# A nanobody against a SnoaL-like domain

The target was a SnoaL-like domain-containing protein from Pseudomonadota, and its sequence may represent only one domain.

Target sequence: MTANLEALEQAYRRNGSLYARAMDANEPDLLDGVMTADAVIESPGAVMDGIAAIRACPGMLREMFQSTQHLVHNQTVEQLSDTEARGETYCTASHILPPSGEGQPYSALVWAIRYQDQLRLVDGVWKIAKRALVLDWTETRPVDFSGRQGA

Starting nanobody (VHH), 125 residues: QVQLQESGGGTVQPGGSLKLSCSAAPESFGRLLRAGWFRQAPGQEREFVAGINIYKRTTYYADSVKGRFTISRDNAMNAVYLQMNSVKAEDTAVYYCAALGYDLFATKWEDLPYWGQGTQVTVSS

The target site comprised a helical stretch around E63 and M64, strands bearing L97, L109 and W111, and loops containing P44, F65 and S100. Numbering runs sequentially along each chain, without an antibody numbering scheme.

All structures and outcomes here were computed, and none was measured in an experiment. Each mutant was made from the best nanobody so far, the incumbent, and compared with it.

## L33→K

With L33→K, the predicted affinity of the binder for the target fell sharply. This CDR1 leucine had rested against the target's M64, F65 and L109, and the mutant could not be placed reliably. Burying a charge among these nonpolar side chains was probably costly. Leucine was kept.

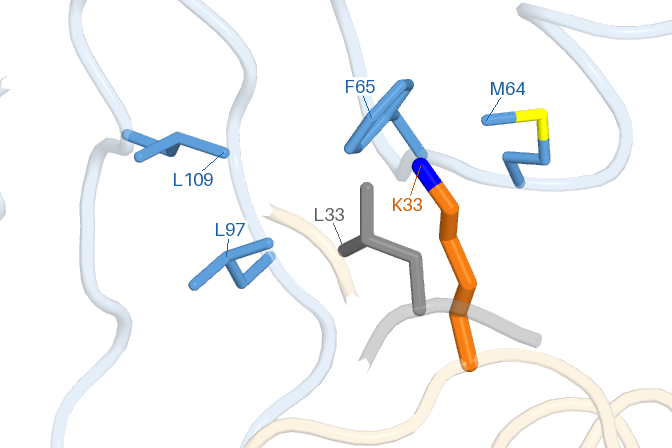
L33→K near target M64, F65, L97 and L109, with the old side chain gray, the new one orange and target residues blue. Throughout, dashed lines are the polar contacts of just the one model drawn; the description keeps to bonds found in a majority of the models.

## K56→I and R57→S

Taken together, K56→I and R57→S appeared to disfavor binding in the model. In CDR2, K56 had hydrogen-bonded to the backbone of target R62. Isoleucine still lay against target M64 and F65 and reached Q66 and P98, but could not make that bond. R57 had only grazed target S100, and serine found no lasting partner. The lost bond was a plausible cause, though neither mutation was tested alone. Both were dropped.

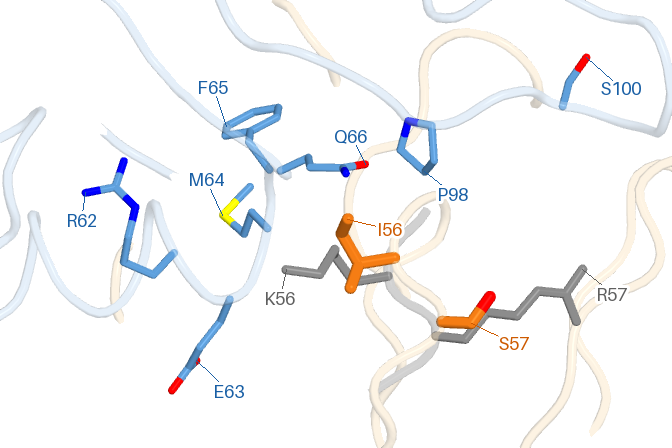
K56→I and R57→S near target R62, M64, F65 and S100.

## Y102→K

Binding after Y102→K was predicted to be stronger. Like tyrosine, this CDR3 lysine leaned on target L109 and hydrogen-bonded through its backbone to W111, so the aromatic ring seemed dispensable. In the framework, M77 gained contact with target S100 while N75 lost its bond to that residue. These contacts did not clearly explain the gain. The mutant became the incumbent.

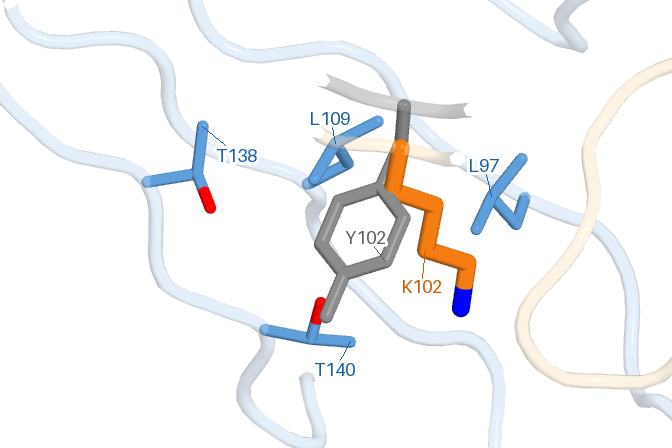
Y102→K near target L97, L109, T138 and T140.

## Y55→M and L100→I

With Y55→M and L100→I, computed affinity fell steeply, and no dependable binding arrangement emerged. Y55 in CDR2 had covered target L97, P98 and S100, whereas L100 in CDR3 had merely brushed M64. Aromatic rings stack well against proline, so losing the tyrosine may have mattered more, but the β-branched isoleucine could also have disturbed CDR3. Neither was retained.

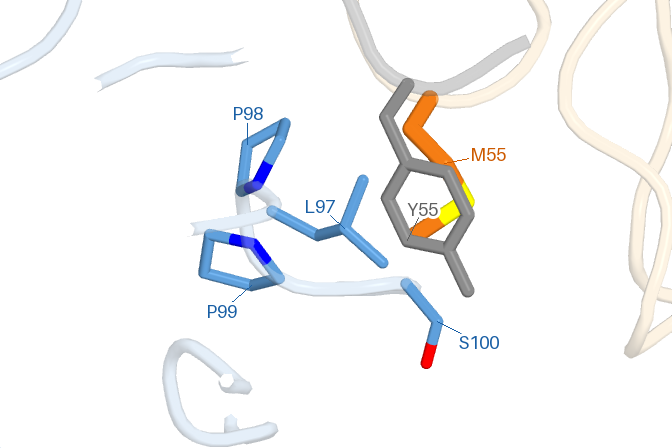
Y55→M beside target L97, P98, P99 and S100.

## Y55→R

Taken on its own, Y55→R appeared to disfavor predicted binding. Arginine preserved the contacts with target L97, P98 and S100, and added hydrogen bonds to S107 and the P98 backbone. Those bonds may not have repaid the cost of ordering a flexible, charged side chain and stripping away its water. Tyrosine stayed.

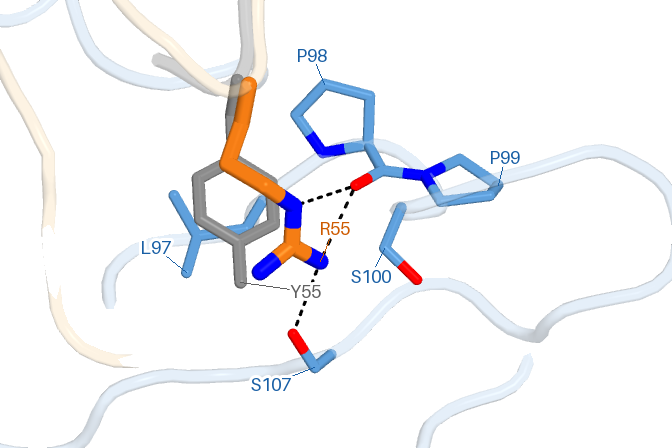
Y55→R beside target L97, P98, S100 and S107.

## R31→D and L104→G

Modelled binding after R31→D and L104→G was stronger. Neither residue at CDR1 position 31 made sustained contact with the target. In CDR3, L104 had pressed against target P44, while glycine only skimmed P44 and W111. The neighboring F105 exchanged contact with target S43 for L61. Glycine may have let the loop settle more comfortably, although the charge reversal at 31 could also have contributed. Both mutations entered the incumbent.

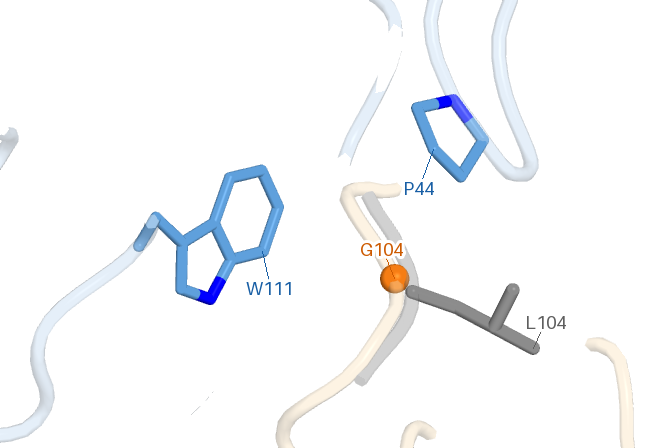
L104→G near target P44 and W111.

## Y60→D and F105→Q

With Y60→D and F105→Q, predicted affinity fell. Binder Y60, in CDR2, had hydrogen-bonded to target E63; aspartate lost that contact and carried the same charge as the glutamate. F105 had nestled among target M48, M60, L61 and W111. Glutamine kept W111 and a backbone bond to P44 and added a bond to S43, but gave up the other nonpolar contacts and a backbone bond to A46. Either substitution could have accounted for the decline, and both were discarded.

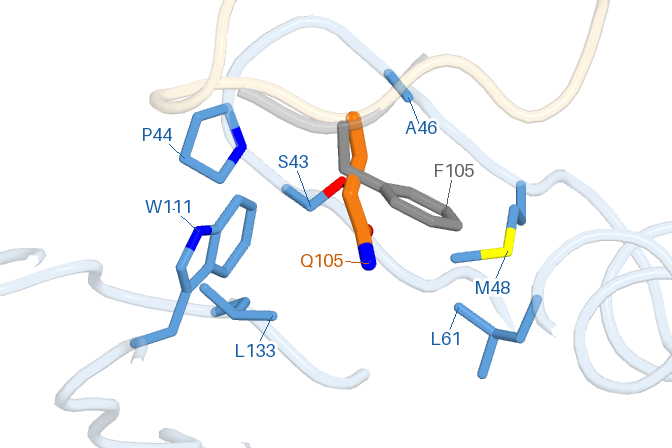
F105→Q among target S43, P44, M48, L61 and W111.

## D103→S and G104→A

As a pair, D103→S and G104→A appeared roughly neutral for computed binding. Serine, like aspartate, stayed at the fringe of target P44, W111, L135 and T138, while alanine made firmer contact with P44. This part of CDR3 seemed to tolerate small side chains, unless opposing effects had cancelled. The incumbent stood.

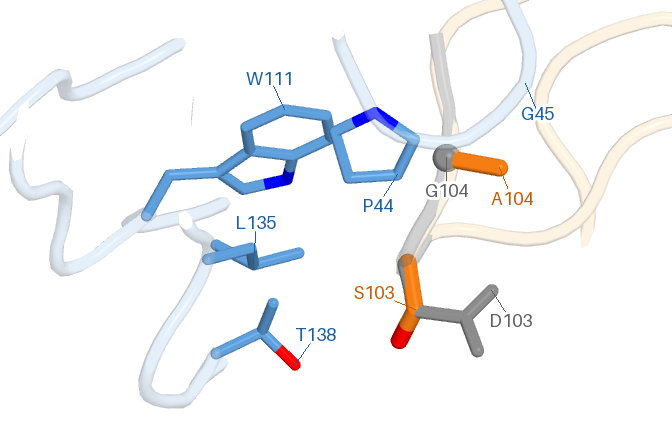
D103→S and G104→A near target P44, W111, L135 and T138.

## N53→I

Binding after N53→I was predicted to be about the same. The CDR2 asparagine had hydrogen-bonded to the backbone of target E63 and touched M64. Isoleucine kept only the M64 contact, so the bond was apparently replaceable, perhaps offset by a more hydrophobic partner for methionine. Asparagine remained.

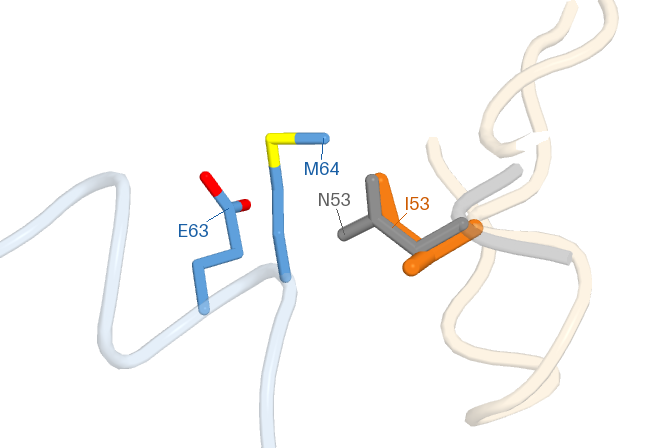
N53→I beside target E63 and M64.

## L33→Y and Y55→R

With L33→Y and Y55→R, modelled affinity dropped greatly. Tyrosine at 33 kept leucine's contacts with target M64, F65 and L109 and added L97. Arginine at 55 again lay along target L97, P98 and S100 and bonded to the P98 backbone. Y55→R alone had cost less, albeit in an earlier incumbent, suggesting that the bulky, hydroxyl-bearing ring at 33 fitted poorly despite its extra contact. Neither mutation was kept.

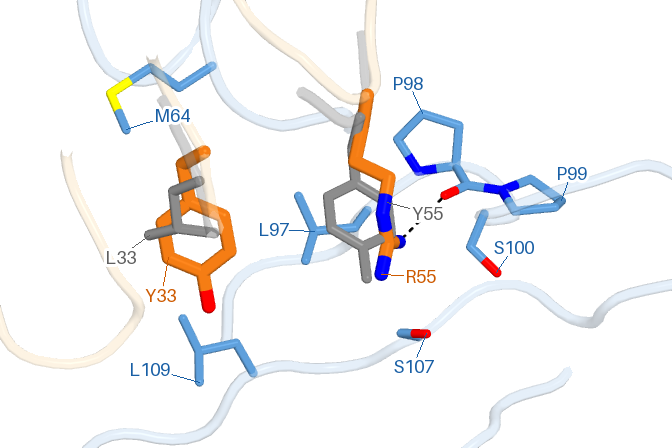
L33→Y and Y55→R near target M64, L97, P98 and L109.

## L100→M and D103→N

Together, L100→M and D103→N appeared to favor binding in the prediction. The longer, more pliable methionine settled against target M64, which leucine had scarcely reached. Asparagine hydrogen-bonded to target T138, where aspartate had made only glancing contact; unlike a carboxylate, its amide can donate as well as accept. Binder F105 also traded target M60 and L61 for F65 and H95, and L33 gained L97. The credit could not be divided, and both mutations passed into the incumbent.

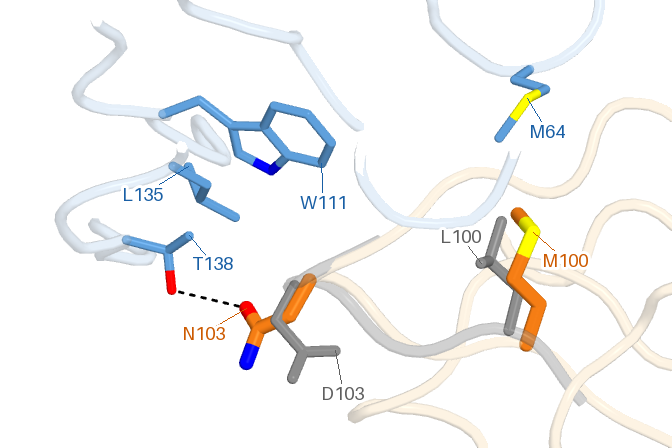
L100→M and D103→N near target M64, W111, L135 and T138.

## K102→L and G104→S

Predicted binding after K102→L and G104→S was weaker. Leucine preserved the contact with target L109 and the backbone bond to W111, and serine bore more directly on P44 than glycine had. Elsewhere, binder L33, M100 and F105 lost contact with target L97, M64 and L109, respectively, although binder T58 gained a bond to the E63 backbone. Either mutation might have shifted CDR3 out of its fit. Both were set aside.

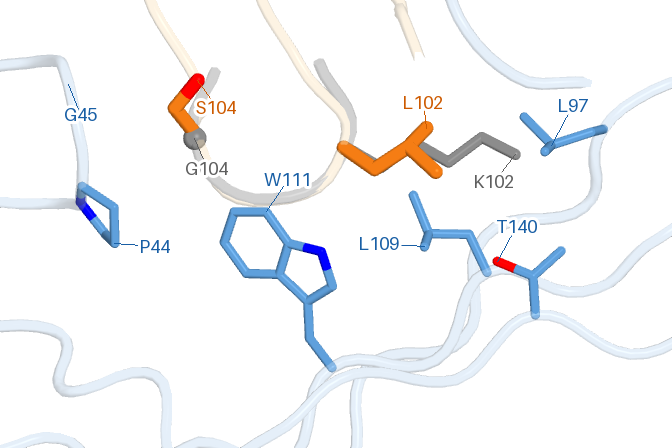
K102→L and G104→S near target P44, G45, L109 and W111.

## N103→D and G104→L

With N103→D and G104→L, which restored two starting residues, computed affinity fell. Aspartate lost the hydrogen bond to target T138, and leucine pressed against P44 and G45. Binder L33, M100 and F105 lost the same contacts as in the preceding mutant. Since both mutants replaced G104, a side chain there may have displaced the loop, though neither isolated that effect. The incumbent was unchanged.

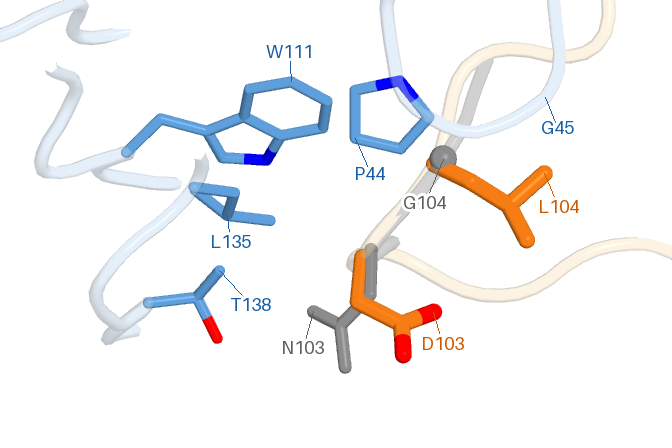
N103→D and G104→L near target P44, G45, W111 and T138.

## R34→N and Y60→G

In combination, R34→N and Y60→G appeared to disfavor modelled binding strongly. R34 in CDR1 had formed a salt bridge with target E63 and lain against M64, and Y60 had hydrogen-bonded to the same glutamate. Asparagine only grazed M64, and glycine had no stable target contact. Removing both partners of the E63 carboxylate probably explained the large loss. R34 and Y60 were retained.

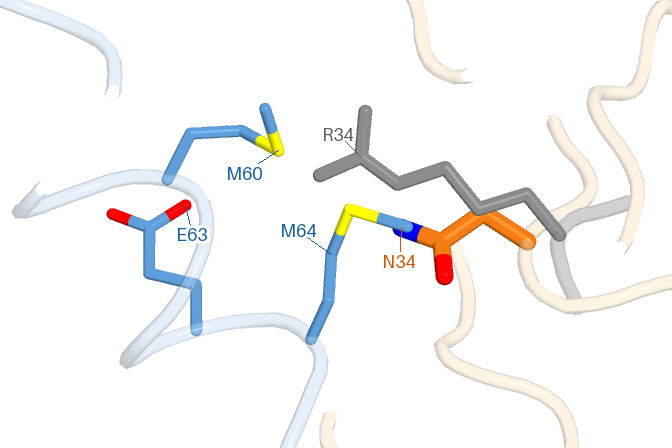
R34→N beside target M60, E63 and M64.

## N53→F

Binding after N53→F was expected to be weaker. Phenylalanine rested against target E63 and M64 but lacked asparagine's bond to the E63 backbone. Because isoleucine had earlier forfeited that bond with little effect, the ring's bulk was the likelier problem. Consistent with crowding, binder M100 lost contact with target M64, and F105 moved from target F65 and H95 toward M60 and L61. Asparagine was kept.

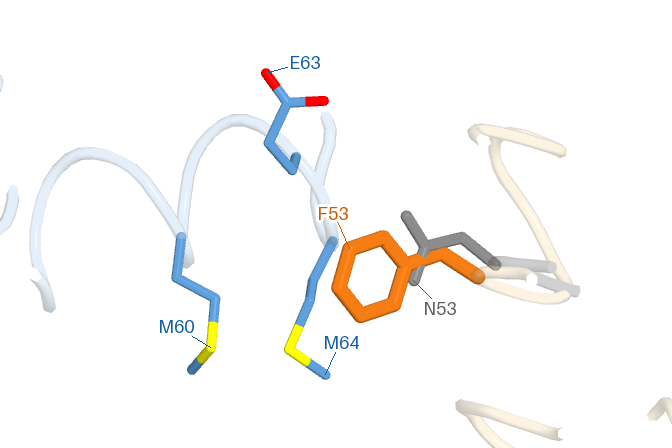
N53→F beside target M60, E63 and M64.

## What the target wanted from a binder

The best design carried R31→D, L100→M, Y102→K, D103→N and L104→G. It was predicted to bind far better than the starting nanobody, with a confidently modelled interface.

Final sequence: QVQLQESGGGTVQPGGSLKLSCSAAPESFGDLLRAGWFRQAPGQEREFVAGINIYKRTTYYADSVKGRFTISRDNAMNAVYLQMNSVKAEDTAVYYCAAMGKNGFATKWEDLPYWGQGTQVTVSS

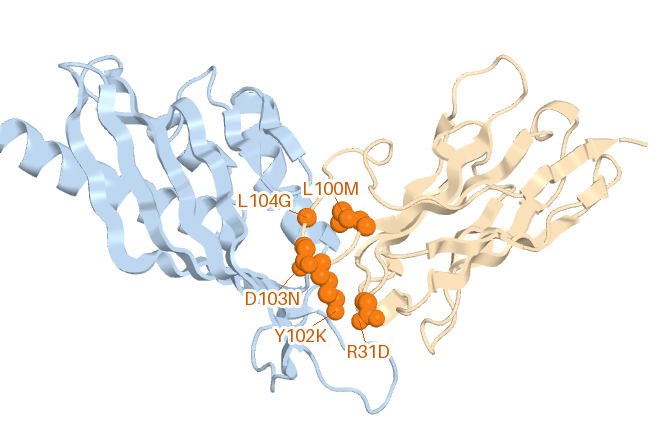
The final complex, with the target pale blue, the binder pale orange and side chains that differ from the start as orange spheres.

The predictions favored nonpolar side chains around target M64 and F65: leucine at binder position 33, methionine at 100 and phenylalanine at 105, the last also reaching W111. They favored tyrosine at 55 over target L97 and P98. The main polar anchor appeared to be target E63, held by binder R34 and Y60, with K56 bonding to the R62 backbone nearby.

In CDR3, the preferred combination was lysine at 102 against target L109, asparagine at 103 bonding to T138, and glycine at 104 beside P44. Position 53 accepted asparagine or isoleucine. Of the five retained mutations, only Y102→K was tested alone, and any role for D31 remained unexplained.

The predictions argued against lysine, and probably tyrosine, at 33, arginine at 55, phenylalanine at 53, and stripping target E63 of its partners. Less certainly, they disfavored a polar residue at 105 and bulk at 104. Extra contacts or hydrogen bonds did not by themselves ensure stronger predicted binding.